# Antibody mutations at the surface of chicken prolyl 3-hydroxylase 1

The starting design is an antibody Fv modelled against chicken prolyl 3-hydroxylase 1 (P3H1).

Target sequence: SHLVCRTAIDEKQEGRSDNSHEVHVDNCILNAEALVCVKEPPAYTFRDYSAILYLNGDFEGGAFYFTELDAKTQTAEVQPQCGRAVGFSSGSENPHGVKAVTKGQRCAIALWFTL

Starting design: VH: QVQLQQSGPRLVRPSQTLSLTCAISGDSVSSNRAAWSWIRQSPSRGLEWLGRTYYRSKWYNDYAVSVKSRITVNPDTSRNQFTLQLNSVTPEDTALYYCAREYPEYWAFDIWGQGTLVTVSS VL: QSALTQPASVSGSPGQSITISCTGTSSDVGGYNRVSWYQQHPDKAPKVLLYEVSYEPSGVSSRFSGSKSGNTASLTISGLQAEDQADYHCSSYTSSKTYVFGGGTKLTVL

Here is the predicted structure of the unmutated complex.
């Protein structure tokens, strides 16, 4: 498990647009230009399932989203909400990232499972 | 807290082997979440990644192309350390050598040793 | 020389924002979201500021932010402070399972 928090810059710096976490895959090394995800060491190839648990919801931005292998074409988005969990397979079918936090602080727990 | 402590000679003659050791405290060299790298720094070339060792059910190594024919990075699980051996050194290998922990999930070097300045000269 | 291109130096005044670029190729910066940035003060080991382009580790100021477009990654320091005066290095994972570094950028705070 892993506690992750991301804080927006103060209001004077509103408009910060950098993602809180760029698109990646949990058990392989994604190359978005070549549209491949290489499942071999040193990647954590033993991860079979992943989960994110939101610890709060009093922030703006910070949405969890899925993409195609290109790391650009969004296929789904999960709205942040305290106590909401997102579960997904760790492989190349689920590239994902976290959008910019524009106000407040986003905190979540990440979990990984091996079958 | 995780710390990396380097040791080894600071003067090496040309054509000999440069050998450095990095002792790990607060983590295990056989951790399945980390990788253990050597990086050097010189005024003319800046930071230069040399190679790494890591355990994922078995031991693996990856080496920079520029040194691949001369480098070996070995773990020592009994002493919880890893070593750098660079064969056939020339004055071009003079640099400040660092060991570092790579946390592969982040693909970055989050813990660095204190650095060892190695001079290669007659 | 260095595999990734950074400006040799940049400068700014306290309170300003500055940006340092890091340009590579499709085989490193362009292909992977595996760019990291390091701050290095004189006679000190580098300290990681960002990984995976924009991810801030615990204990690093939110004044540091990162982004990437094509083959160029950028580090932005907002609210520049005197202690930000240091060398800054970028690094990227490569298609050969190796790492490459930029040549470094000396930041001077005026």
């Amino acid at each position: 498990s892993h506690l992750v928090c991301r804080t927006a810059i103060d209001e004077k710096q509103e408009g910060r647009s950098d993602n809180s976490h760029e698109v990646h895959v949990d058990n392989c090394i994604l190359n978005a230009e070549a549209l491949v995800c290489v499942k071999e060491p040193p990647a954590y190839t033993f991860r079979d399932y992943s989960a994110i648990l939101y610890l709060n919801g009093d922030f703006e931005g910070g949405a969890f989203y899925f993409t195609e292998l290109d790391a650009k074409t969004q296929t789904a988005e999960v709205q942040p909400q305290c106590g909401r969990a997102v579960g997904f397979s760790s492989g190349s079918e689920n590239p994902h990232g976290v959008k910019a936090v524009t106000k407040g602080q986003r905190c979540a727990i990440a979990l990984w499972f091996t079958l | 807290q995780v710390q990396l402590q380097q040791s080894g000679p600071r003067l090496v003659r040309p054509s000999q082997t440069l050998s450095l050791t990095c002792a790990i405290s607060g983590d295990s060299v056989s951790s399945n979440r980390a990788a253990w790298s050597w990086i050097r720094q010189s005024p003319s070339r800046g930071l230069e990644w040399l190679g790494r060792t890591y355990y994922r059910s078995k031991w693996y190594n990856d080496y920079a192309v520029s040194v691949k024919s001369r480098i070996t990075v070995n773990p020592d699980t009994s002493r919880n350390q890893f070593t750098l051996q660079l064969n056939s050194v020339t004055p071009e290998d003079t640099a400040l050598y660092y060991c570092a922990r790579e946390y592969p999930e982040y693909w970055a070097f989050d813990i660095w040793g204190q650095g060892t300045l190695v001079t290669v000269s007659s | 020389q260095s595999a990734l291109t950074q400006p040799a130096s940049v400068s700014g005044s306290p309170g300003q924002s500055i940006t340092i670029s890091c340009t590579g190729t499709s085989s490193d910066v362009g292909g992977y979201n595996r760019v990291s940035w390091y701050q290095q003060h004189p006679d000190k080991a580098p300290k990681v500021l960002l990984y995976e382009v924009s991810y801030e580790p615990s204990g690093v100021s939110s004044r540091f932010s990162g982004s990437k477009s094509g083959n160029t990654a950028s580090l932005t320091i907002s609210g520049l402070q005197a202690e930000d005066q240091a060398d800054y290095h970028c690094s990227s994972y490569t298609s050969s399972k190796t790492y490459v570094f930029g040549g470094g950028t000396k930041l001077t705070v005026l």

Numbering is sequential along each chain; H: and L: mark the antibody's heavy and light chains, and unprefixed residues are the target's. The heavy chain covers the loop carrying Pro41, Pro42 and Tyr44, and H:Glu105 forms a salt bridge with Arg47. The light chain lies against Ile29 to Ala32 and the loop from Arg16 to Val23. All structures and binding effects here are computed, not measured.

## 1. H:Tyr54→Leu + H:Pro104→Phe

H:Tyr54 rests on Pro41 and Pro42, and H:Pro104 on Pro42. Computed binding goes down, so the starting design remains the working design. H:Phe104 adds contact with Tyr44, but H:Leu54 only grazes Pro41. Aromatic rings stack well on proline, so losing the tyrosine may be the cost, although neither mutation is tested alone.

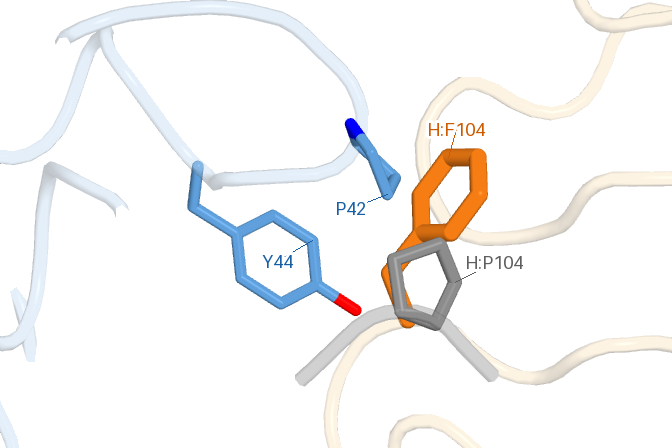
H:Pro104→Phe beside Pro42 and Tyr44, with the old side chain gray, the new one orange and target residues blue. In every panel, a dashed line is a polar contact in that particular model; the text counts only contacts that most of the models share.

## 2. H:Trp107→Phe

H:Trp107 spans Ile29 and Pro42. The mutation is predicted to impair binding and is discarded. Phenylalanine keeps only the Ile29 contact, and the backbone hydrogen bond from H:Glu105 to Tyr44 disappears. A single ring is probably too small to bridge these parts of the target.

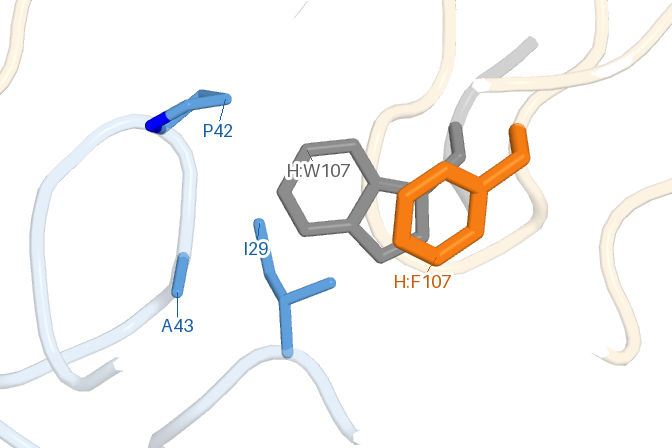
H:Trp107→Phe with Ile29, Pro42 and Ala43.

## 3. H:Pro104→Leu + L:Arg34→Tyr

H:Pro104 sits against Pro42, while L:Arg34 brushes His24 and Val25. Computed binding goes up, and both mutations enter the working design. H:Leu104 reaches Tyr44 as well as Pro42, and L:Tyr34 lightly meets His24, Cys28, Ile29 and Leu30. Better coverage of nonpolar surface may explain the gain, which could come from either mutation.

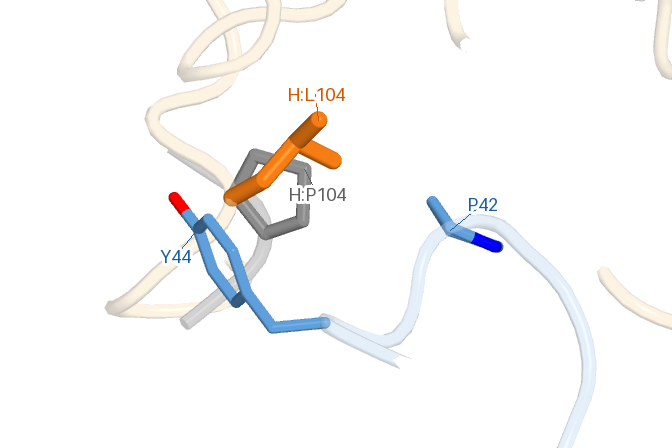
H:Pro104→Leu with Pro42 and Tyr44.

## 4. H:Asn32→His + H:Leu104→Pro

H:Asn32 skims Tyr44 and Phe46; H:Leu104 contacts Pro42 and Tyr44. Predicted binding is essentially unchanged, and neither mutation is kept. H:His32 settles against Phe46, while proline retains both of leucine's partners. This suggests that leucine is dispensable, unless the histidine offsets its loss.

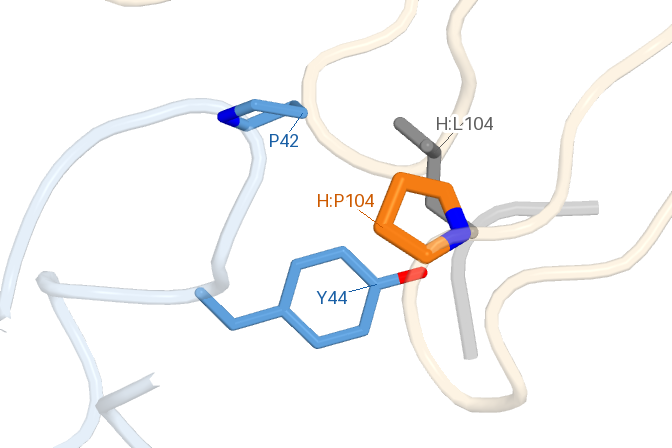
H:Leu104→Pro with Pro42 and Tyr44.

## 5. H:Tyr60→Leu + L:Lys97→Arg

H:Tyr60 lies on Pro41, and L:Lys97 forms a salt bridge with Glu40. Computed binding falls sharply, and the pair is dropped. Both new residues keep those contacts, leaving the size of the fall largely unexplained. Indirect effects may contribute, as H:Leu104 loses Tyr44 and H:Arg56 loses a hydrogen bond to the Ala43 backbone.

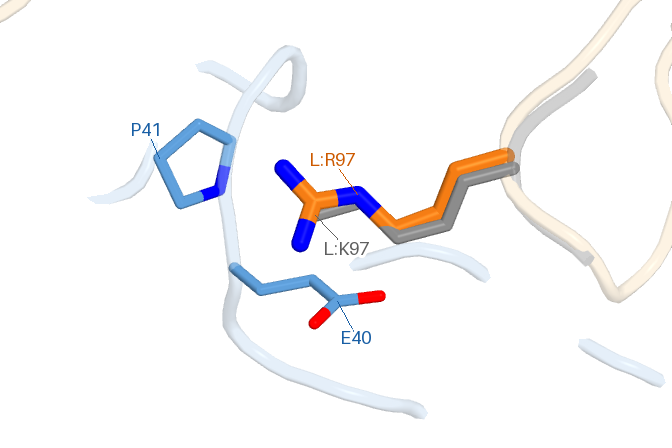
L:Lys97→Arg with Glu40 and Pro41.

## 6. H:Leu104→Met + L:Glu52→Asn + L:Ser54→Arg

H:Leu104 covers Pro42 and Tyr44, L:Glu52 grazes His21 and Glu22, and L:Ser54 hydrogen-bonds with Arg6 and Asn19. The step is predicted to leave binding about the same and is not adopted. The antibody shifts on the target: H:Met104 keeps only Pro42, L:Asn52 rests on Glu22, and L:Arg54 merely brushes Asp18. New hydrogen bonds, H:Asn32 to Tyr44 and H:Arg33 to His2, may compensate for those lost.

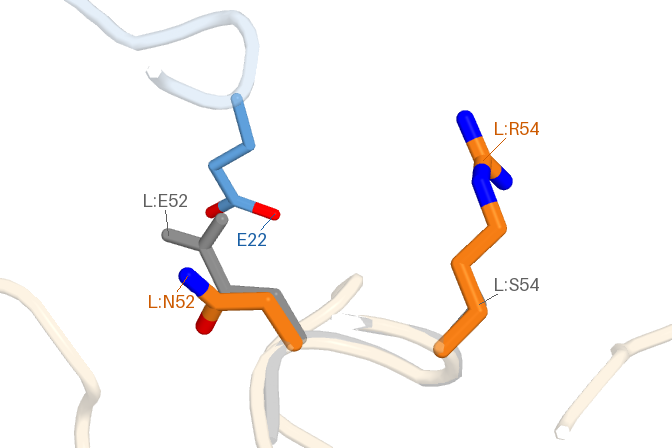
L:Ser54→Arg + L:Glu52→Asn near Glu22, with the old binder superposed on the new pose.

## 7. H:Glu102→Leu + H:Tyr103→Trp + H:Leu104→Pro

Of these residues, only H:Leu104 steadily touches the target, at Pro42 and Tyr44. The combination is predicted to improve binding and becomes the working design. Proline preserves those contacts, H:Trp103 just reaches Tyr44, and H:Leu102 has no lasting partner. Elsewhere, H:Arg56 closes onto Pro42 and L:Tyr34 onto Ile29. The mutated loop may seat the interface better, but no single mutation can take the credit.

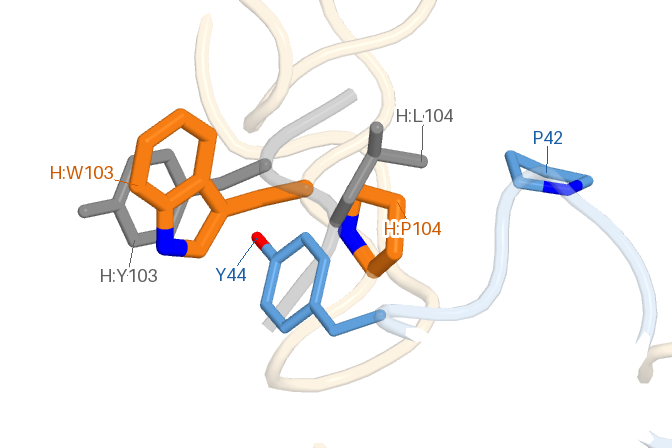
H:Leu104→Pro + H:Tyr103→Trp with Pro42 and Tyr44.

## 8. H:Arg33→Trp + H:Arg56→Asp

H:Arg33 contacts Tyr44 and Phe46, close to the like-charged Arg47. H:Arg56 lies across Pro41 and Pro42 and hydrogen-bonds to the latter's backbone. Computed binding goes down, so both arginines stay. H:Trp33 spreads over His2, Tyr44, Arg47 and Trp112, whereas H:Asp56 trades the prolines for a hydrogen bond to Thr45. Uncovering the prolines plausibly outweighs the added contacts.

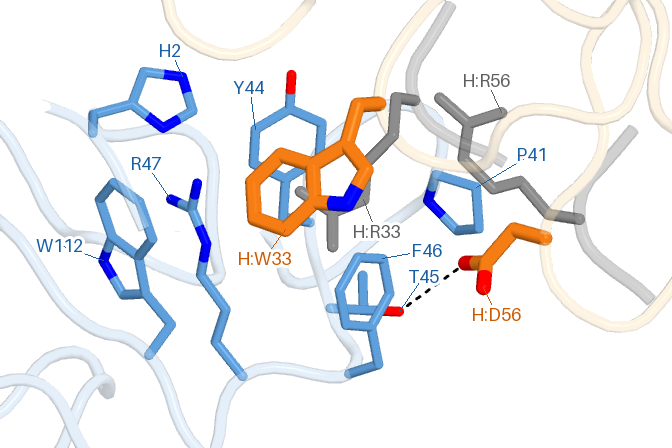
H:Arg33→Trp + H:Arg56→Asp with His2, Pro41, Tyr44, Thr45, Phe46, Arg47 and Trp112.

## 9. H:Trp107→Tyr

H:Trp107 now touches Ile29, Pro42 and Ala43. Tyrosine is predicted to impair binding severely and is rejected. Like phenylalanine, it holds only Ile29, and H:Glu105 again loses its backbone hydrogen bond to Tyr44. A hydroxyl apparently cannot replace the breadth of the indole ring.

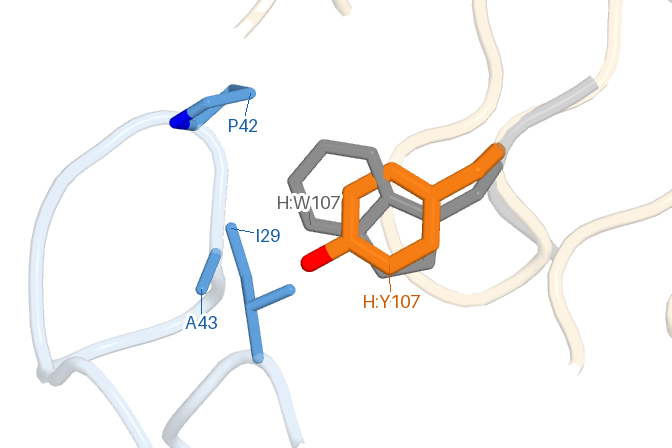
H:Trp107→Tyr with Ile29, Pro42 and Ala43.

## 10. H:Ala34→Tyr + H:Leu102→Glu

Neither old residue makes persistent contact with the target. Computed binding rises, and both mutations are carried forward. The new residues also lack steady partners, so the contacts do not explain the gain. An effect on the shape of the antibody's loops is possible.

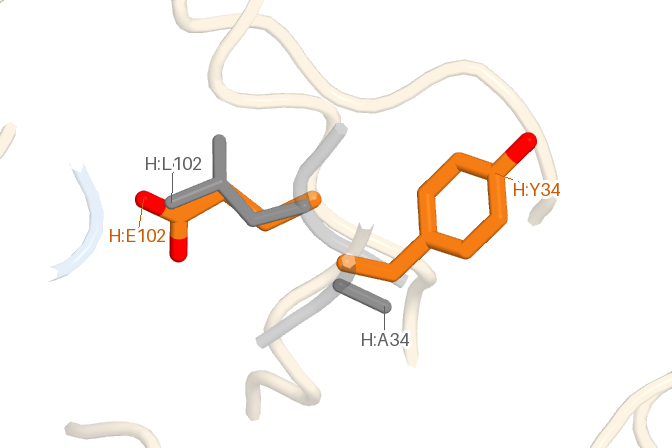
H:Leu102→Glu + H:Ala34→Tyr, with no target residue near enough to draw.

## 11. H:Arg33→Tyr + L:Val29→Ile + L:Val53→Thr

H:Arg33 makes a backbone hydrogen bond to Tyr44, L:Val53 rests on Glu22, and L:Val29 has no stable target contact. Computed binding hardly moves, and the working design stands. H:Tyr33 keeps the bond and lies against Tyr44 and Phe46, L:Thr53 pairs backbones with Cys5, and L:Ile29 remains unengaged. Losses elsewhere, including the contact between L:Tyr34 and Ile29, may cancel any benefit.

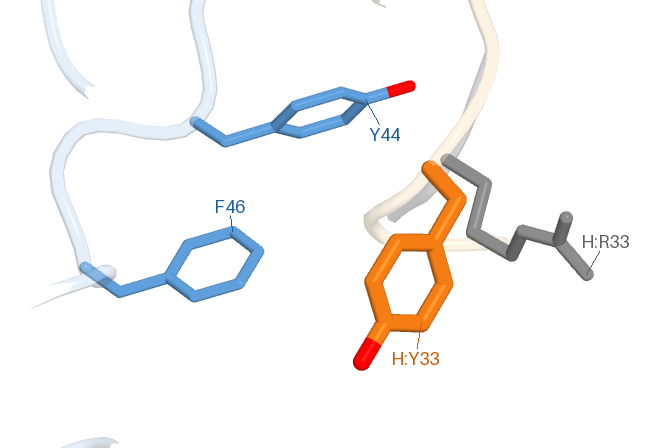
H:Arg33→Tyr with Tyr44 and Phe46.

## 12. H:Arg33→Ser + H:Ile111→Tyr

H:Arg33 offers its backbone bond to Tyr44, while H:Ile111 makes no lasting target contact. The pair is predicted to be roughly neutral and is set aside. Serine preserves the bond, and H:Tyr111 gains no partner. The arginine side chain therefore seems to contribute little.

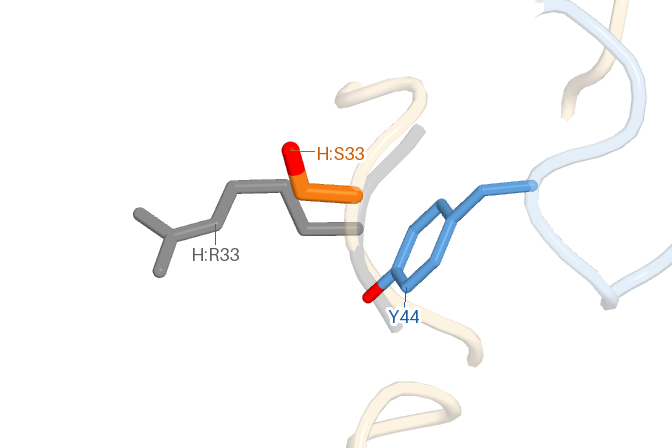
H:Arg33→Ser with Tyr44.

## 13. L:Val29→Ile

L:Val29 has no steady hold on the target. Computed binding stays level, and valine is retained. Isoleucine is likewise out of steady contact, which probably explains its neutrality despite new interactions elsewhere, such as a salt bridge between L:Glu56 and Arg6.

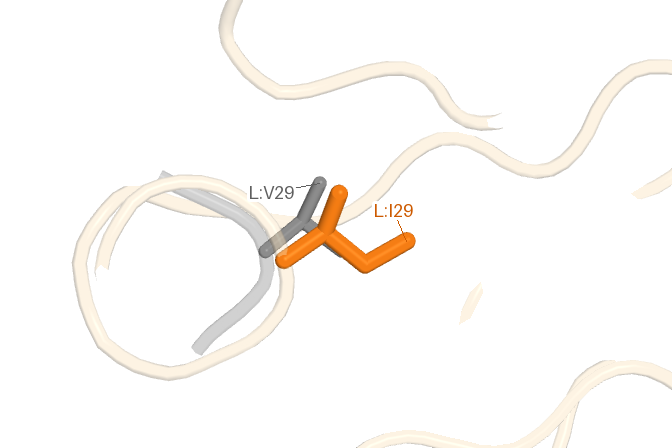
L:Val29→Ile, with no target residue close enough to show.

## 14. H:Arg33→Tyr

H:Arg33 still meets the target only through its backbone bond to Tyr44. No appreciable change in binding is predicted, and arginine remains. Tyrosine keeps the bond and again lies on Tyr44 and Phe46, suggesting that extra aromatic contact here is worth little.

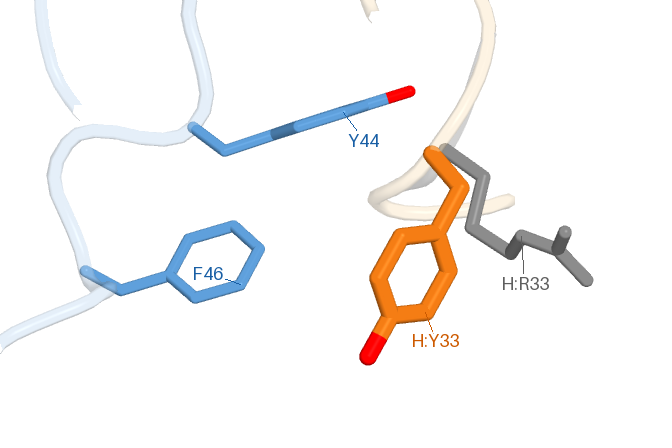
H:Arg33→Tyr beside Tyr44 and Phe46.

## The final design and what the target favors

The best design is that of step 10, with computed binding far above the start and a moderately confident predicted interface. Because H:Glu102 and H:Pro104 are restored, its net mutations are H:Ala34→Tyr + H:Tyr103→Trp + L:Arg34→Tyr.

Final design: VH: QVQLQQSGPRLVRPSQTLSLTCAISGDSVSSNRYAWSWIRQSPSRGLEWLGRTYYRSKWYNDYAVSVKSRITVNPDTSRNQFTLQLNSVTPEDTALYYCAREWPEYWAFDIWGQGTLVTVSS VL: QSALTQPASVSGSPGQSITISCTGTSSDVGGYNYVSWYQQHPDKAPKVLLYEVSYEPSGVSSRFSGSKSGNTASLTISGLQAEDQADYHCSSYTSSKTYVFGGGTKLTVL

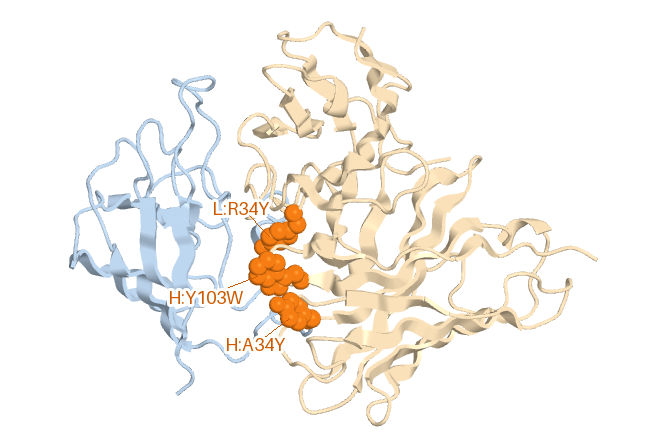
The final complex, with the target pale blue, the binder pale orange and side chains that differ from the start as orange spheres.

The predictions most clearly favor tryptophan at H:107, broad enough to join Ile29 to Pro42 and Ala43. Paired mutations also support covering Pro41 and Pro42 with aromatic H:Tyr54 and H:Tyr60 and the long side chain of H:Arg56. The modelled interface further rests on L:Tyr32 and L:Tyr93 against Ile29, and on complementary charges: H:Glu105 with Arg47, L:Glu56 with Arg16 and L:Lys97 with Glu40.

Predicted gains accompany large aromatic residues around this core, at H:34, H:103 and L:34, although none is tested alone. H:33 accepts varied side chains, probably because its backbone supplies the bond. The predictions argue against shrinking the residues over the prolines, and against assuming that added contacts alone make a better binder.